Design review: a minibinder for a bacterial FMN reductase-like protein

The starting design was a 66-residue, three-helix minibinder set against a bacterial NADPH-dependent FMN reductase-like domain-containing protein. All structures and effects on binding were computed from a model's assessment of the interface, and none was measured.

Target sequence: MKTAVISYSLTGNNEALANSIAEELAVEHIRITEPKPRTMGSIVLDTIFNRTPQVQPMSSRLENYDLILFCGPVWLGQVATPLRAYLKYLKTDLRRYAFISISGGADGANTKLAGELKKRVGREPIALIDLHIADLLPPDPKPVRKDTSAYRISDGDIEKLTGTIVKTVREAISNWQ

Starting design: SNYELIKAILAALRKLHAAYRGTGDSRNYADLIKFFERELRRARSDDDISSLGRDLDDFVAANAES

Predicted starting complex, target first:
């Protein structure tokens, strides 16, 4: 089963995690890029108008793989807009996918994410791993958005999370058959 | 125009706010609605909202998730 990790990251947390996952699995890591630097306002506008921005590489890059591991943030409870072109590409295709995200989590879990992925792709992922920065921070005082947006995951965080993620993905691959 | 853009933004936000009711994101959508309601009122009183993009960037940066 030919596998790739495809990632988008605004602050670097999802990229660092994606790179570690790809190294552990010995698979290619494809990084999504945009032609222009992004502003926070543009993120909000694209999200609320359900826009799919122009991204590189082209979605046809995914045809080389049997399993796609997406790794990217959740914005306003929704899949980050740069990932959407690739999810749409899979809708006309029978490739399997997993979705991994580390996001702020100060406002709680992303409870609508599974439904959104199913709607965008037309099928459920083999694994959905919704991780939260808030869970990496001391619980007292309870983390708020300012704390979670400022945090950058450590090498220790990455190692621990990667081990758990890779175990989950390998189990999902085994059970999917 | 910026005025028409803000009205379109509010319409979209109100739909999303309703869709995310009962989730943690409901507050995020409510905060954005309040922001753009203020911007709409400012547009009517001043006829000029040339700084809207910058003000939105600042608001989001103060309240953003990573």
């Amino acid at each position: 089963m030919k596998t790739a990790v495809i990632s988008y990251s605004l602050t670097g947390n999802n990229e660092a995690l994606a790179n570690s996952i790809a190294e552990e699995l010995a698979v290619e890591h494809i990084r999504i890029t945009e032609p222009k630097p992004r502003t926070m306002g543009s993120i909000v506008l694209d999200t609320i108008f359900n826009r799919t921005p122009q991204v590189q590489p082209m979605s046809s890059r995914l045809e080389n793989y049997d399993l796609i591991l997406f790794c990217g943030p959740v914005w306003l409870g929704q899949v980050a807009t740069p990932l959407r072109a690739y999810l749409k590409y899979l809708k006309t295709d029978l490739r399997r996918y997993a979705f991994i995200s580390i996001s702020g989590g100060a406002d709680g879990a992303n409870t609508k994410l599974a439904g959104e992925l199913k709607k965008r792709v037309g099928r459920e992922p083999i694994a959905l791993i919704d991780l939260h920065i808030a869970d990496l921070l001391p619980p007292d005082p309870k983390p708020v958005r300012k704390d979670t947006s400022a945090y950058r995951i450590s090498d220790g965080d990455i190692e621990k999370l990667t081990g758990t993620i890779v175990k989950t993905v390998r189990e999902a691959i085994s059970n999917w058959q | 125009s910026n005025y028409e853009l803000i009205k379109a933004i509010l319409a979209a936000l109100r739909k999303l706010h309703a869709a995310y009711r009962g989730t943690g994101d409901s507050r995020n959508y409510a905060d954005l609605i309040k922001f753009f309601e203020r911007e709409l009122r400012r547009a009517r009183s001043d006829d000029d909202i040339s700084s809207l993009g910058r003000d939105l960037d600042d608001f989001v940066a103060a309240n953003a998730e990573s």

The binder's helices 1 and 3 lay against a largely hydrophobic target helix spanning M40 to F49. Helix 2 met the target's L76 to Q78 loop and its charged D107 and R145, while the binder's tail ended beside target T11.

The first mutant, S66Q, changed that terminal serine. Its likely effect was that binding got neither stronger nor weaker. The glutamine only grazed target W75 and S149, apparently offering little in place of the T11 contact, and the start remained the working design.

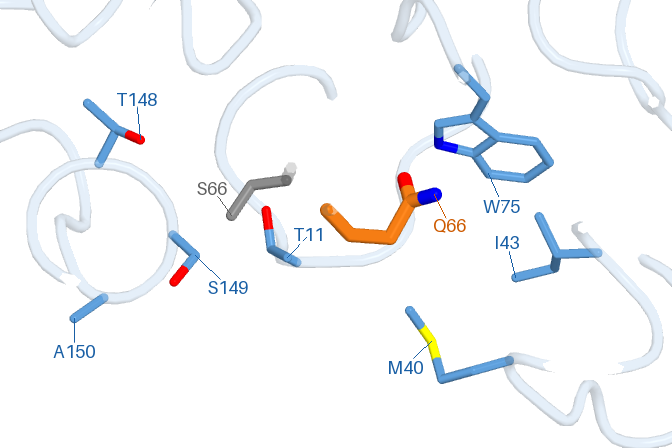
S66Q near target T11, W75 and S149, with the old side chain gray, the new one orange and target residues blue. The close-ups each come from a single predicted structure, whose polar contacts are dashed; the description keeps to bonds found in a majority of the models.

I9L+D25A changed a helix 1 isoleucine resting on target L45, I48 and F49, and a helix 2 aspartate that touched target L76 and hydrogen-bonded to the G77 backbone. The mutant behaved as an improved binder in the prediction and became the working design. L9 kept target L45 and F49, and A25 kept L76. Binder positions 20 and 25 both lost their bonds to G77, but Y20 gained target Q78, R27 reached target D107, and G24 made a backbone hydrogen bond with target A109. The smaller alanine may have let this region settle, though neither swap was isolated.

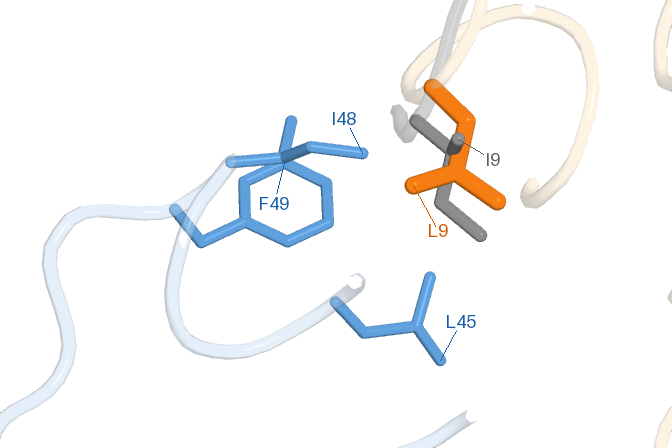
I9L beside target L45, I48 and F49.

S66L returned to the serine lying against target T11. This mutant was predicted to engage the target more strongly than the working design, and it was carried forward. The leucine nestled against target I43 and L76, while binder L5 gained target F49 and E65 bonded to target T148. Since polar glutamine had made little difference here, covering hydrophobic surface was the likely benefit.

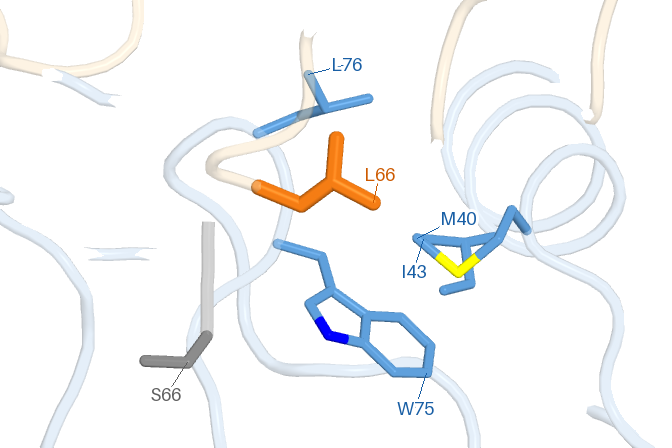
S66L near target M40, I43, W75 and L76, with the old binder laid onto the new pose.

G24Y+E65D altered the loop glycine bonded to target A109 and the tail glutamate bonded to target T148 and the backbone of G104, G105 and A106. The mutant was expected to bind less tightly and was dropped. Y24 kept the A109 bond and added contacts with target D107, G108 and N110, but D65 lost the G104 bond, and binder L5 left target F49. Either the shorter acid or the loss of glycine's flexibility could have been responsible.

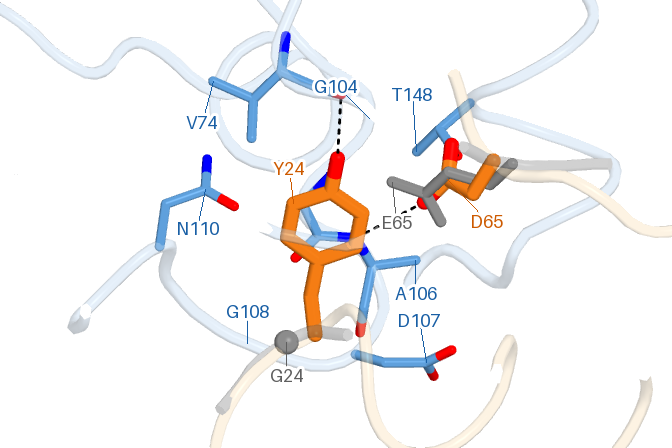
G24Y+E65D with target G104 to G108, N110 and T148.

In helix 3, D57L+V60L replaced an aspartate bonded to the target's G41 backbone and a valine touching its M40. With these swaps the modelled interaction was undermined, and neither was kept. Both leucines touched M40, but the G41 bond disappeared, as did the contacts of binder L5 and L32 with target F49 and V44. An aspartate can satisfy exposed backbone amides at the start of a helix, which leucine cannot, although crowding at position 60 may also have mattered.

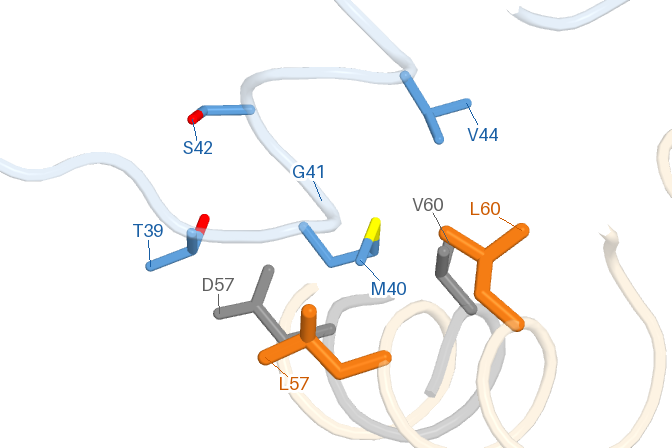
D57L+V60L beside target T39, M40, G41 and V44.

Y29T+L66F changed a helix 2 tyrosine, which lay on target L76 and bonded to its backbone and to Q78, along with the terminal leucine on target I43 and L76. The computation placed this mutant far below the working design, and it was set aside. No reliable pose emerged, so there were no new contacts to explain the fall.

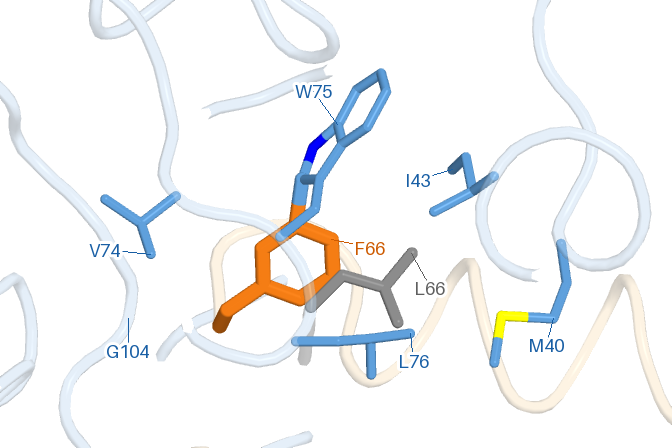
L66F with target M40, I43, W75 and L76.

L9S put a small polar residue in place of the leucine then touching target L45, I48 and F49. The predicted effect was stronger binding, and the swap joined the working design. The serine hardly reached those residues, yet binder A12 gained target F49, V60 gained target V44, and D57 bonded to target T39. Less bulk at position 9 may have let the surrounding surface fit more closely.

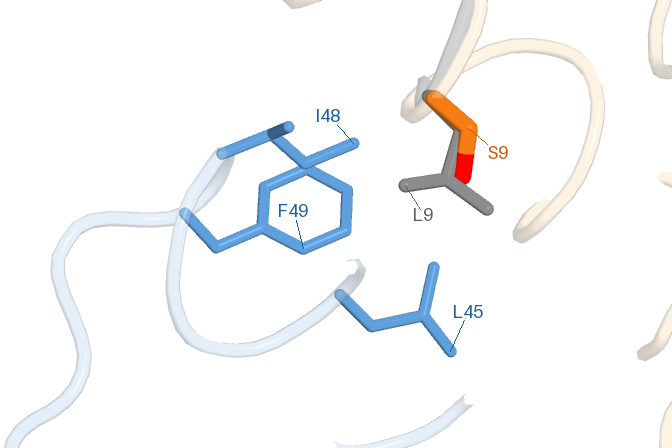
L9S facing target L45, I48 and F49.

L16H replaced a helix 1 leucine that leaned on target I48. In the model it behaved as a severely compromised binder and was not adopted. The histidine still touched I48, but the pose shifted and binder L5 lost target F49. A changed seating of the binder seemed a likelier cause than the local contact.

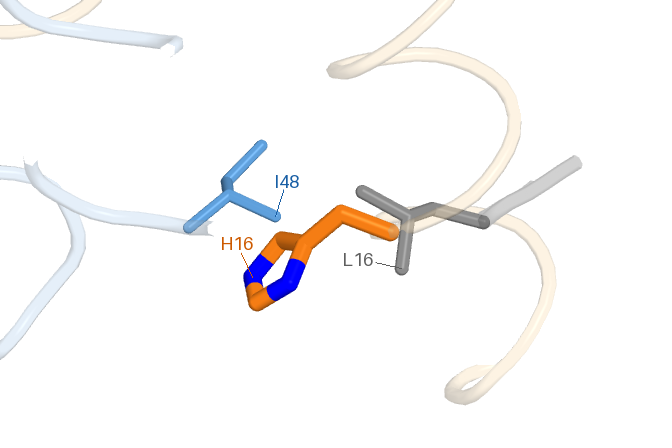
L16H beside target I48, with the old binder laid onto the new pose.

R27N+D57L removed a helix 2 arginine that touched target R145 and formed a salt bridge with D107, plus the aspartate bonded to target T39 and G41. The mutant was predicted to engage the target far less strongly and was discarded. N27 touched D107 without the salt bridge, and L57 traded its hydrogen bonds for contact with target M40. Binder L5 and L56 also came away from target F49 and L45. D57L had now featured in two setbacks, making it a suspect, though never on its own.

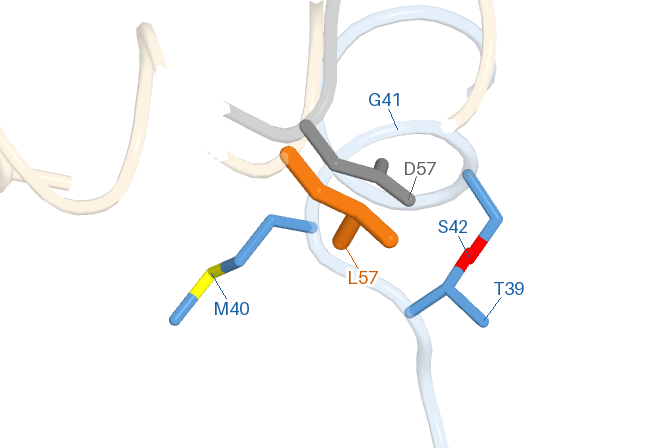
D57L near target T39, M40, G41 and S42.

R27S changed only the arginine that met target D107 and R145. This mutant was expected to bind about as tightly as the working design, which stayed as it was. The serine hydrogen-bonded to D107. Losing the salt bridge may have been offset by that bond and by removing a positive charge from beside R145.

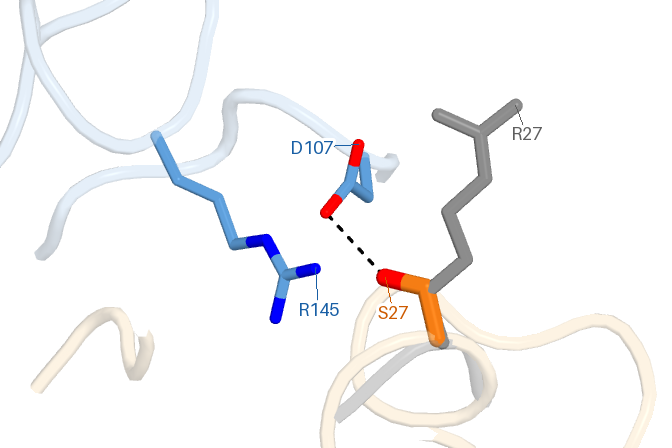
R27S with target D107 and R145.

A12H enlarged a helix 1 alanine sitting against target F49. The computed interaction was essentially undisturbed, and alanine stayed. The histidine reached both I48 and F49, and binder L66 picked up target I43, suggesting room for a ring but little reward for it.

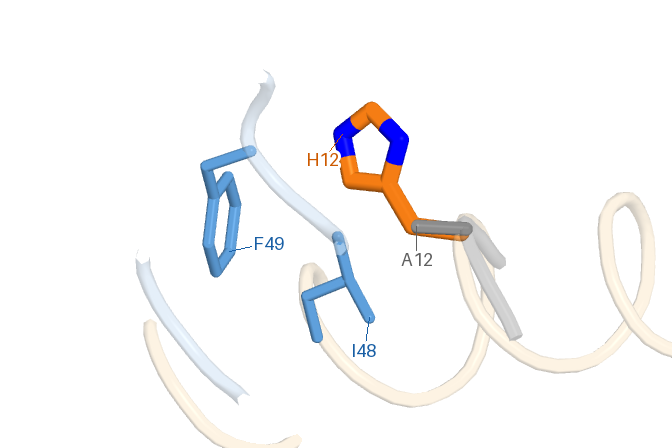
A12H beside target I48 and F49.

L5F+E65D changed the helix 1 leucine on target F49 and the glutamate then bonded to target G105, A106 and T148. The prediction put it level with the working design, and it was not taken forward. F5 moved to target L45, while D65 gave up the backbone bonds, kept T148 and lay against target R145 and S149. Binder A12, D57 and L66 also lost contacts, so the contacts did not readily explain the tie.

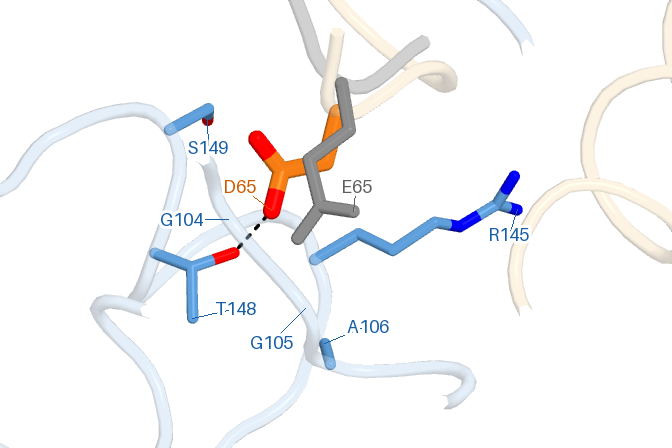
E65D among target G104 to A106, R145, T148 and S149.

L16H+D46G paired the swap of the leucine on target I48 with one at a binder loop aspartate that had no lasting target contact. Binding was predicted to get stronger, and both swaps entered the working design. H16 kept I48 and hydrogen-bonded to target Q78, although binder D57 and N63 lost bonds to target T39 and R145. G46 stayed out of the interface. Because L16H alone had fared far worse in the same background, D46G made the difference, perhaps by letting the helices adjust around the histidine. Whether D46G would help alone was not tested.

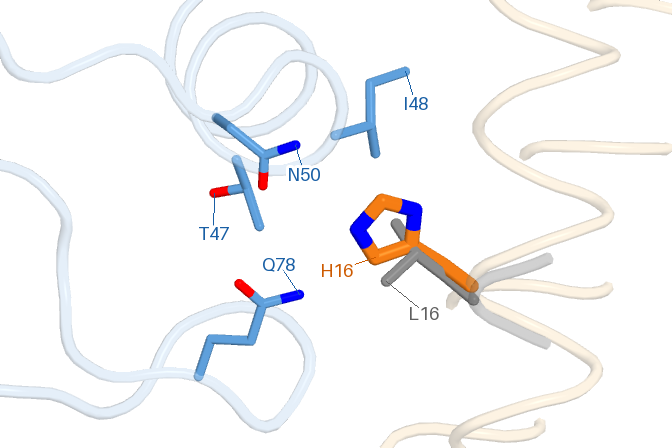
L16H with target T47, I48, N50 and Q78.

Y29V removed the tyrosine bonded to the target's L76 backbone and Q78. In the model it behaved as a roughly equivalent binder, and tyrosine was retained. The valine only brushed L76, but binder H16 left target I48 and exchanged its Q78 hydrogen bond for one to the L76 backbone. The histidine appeared to take over part of the tyrosine's role.

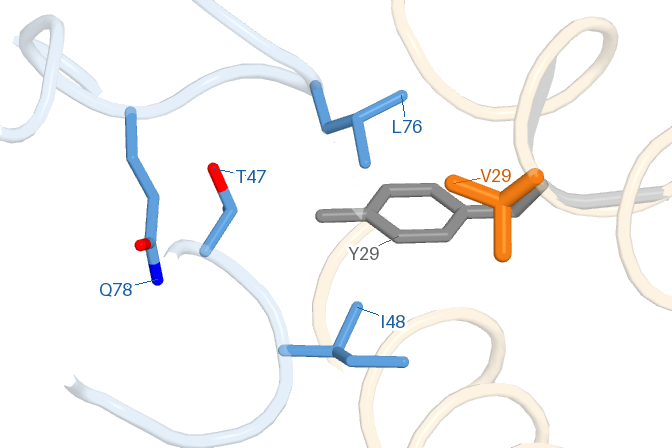
Y29V near target I48, L76 and Q78.

A8F+S9M enlarged two helix 1 residues, the alanine on target F49 and the serine skimming target L45, I48 and F49. The mutant was predicted to engage the target less strongly and was dropped. M9 contacted all three, while F8 scarcely met F49. Binder L56 and V60 lost target L45 and V44, and Y29 lost its bond to target Q78. The added bulk may have propped the other helices away.

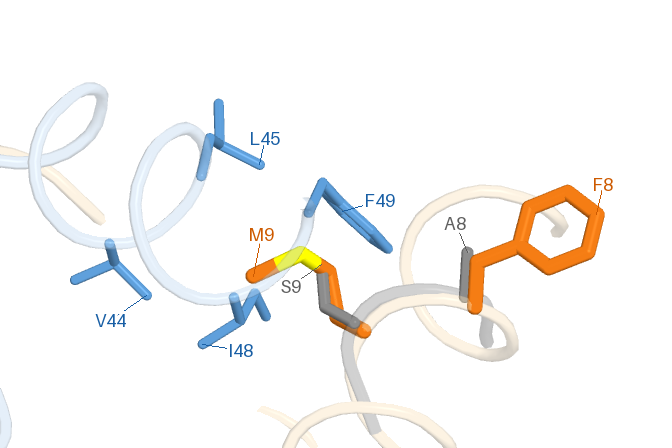
A8F+S9M facing target V44, L45, I48 and F49.

A8G trimmed the same alanine on target F49. It was expected to bind about as tightly as the working design and was not kept. Glycine made only faint contact with F49, binder L5 gained target L45, and L66 lost target L10. The alanine's methyl group probably contributed little.

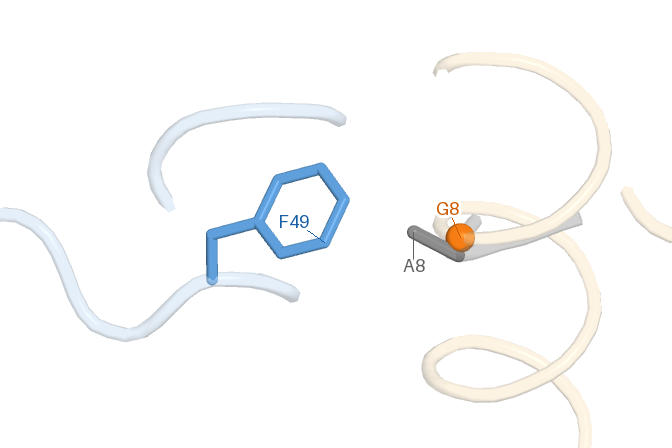
A8G beside target F49.

The best design overall was I9S+L16H+D25A+D46G+S66L relative to the start. It ranked far above the start in predicted binding, with a confidently modelled interface.

Final design: SNYELIKASLAALRKHHAAYRGTGASRNYADLIKFFERELRRARSGDDISSLGRDLDDFVAANAEL

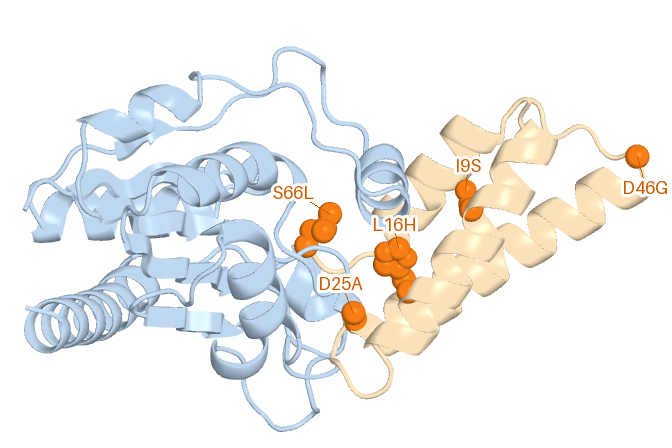
The final complex, with the target pale blue, the binder pale orange and side chains that differ from the start as orange spheres.

The predictions favor covering the target's M40 to F49 helix with modest hydrophobic side chains: binder L5, A8, A12, L13, L32, L56 and V60. Position 9 did best small, and the binder's end did best as leucine, lying against target L10, M40 and I43. Around the target's L76 to Q78 loop, they favor alanine at binder position 25, the ring of Y20, and a side chain able to bond to the L76 backbone, supplied by Y29 or H16. Histidine at 16 was favored only alongside glycine at 46.

The favored polar contacts pair binder D57 with the target's G41 backbone, G24 with target A109, N28 and D31 with target R145, and E65 with the target's G104 to A106 backbone. Binder position 27 accepted arginine or serine. The predictions argue against enlarging positions 8 and 9 together, against the pairs that put leucine at 57, and against G24Y+E65D and Y29T+L66F, though each of these cautions rests on swaps made in combination.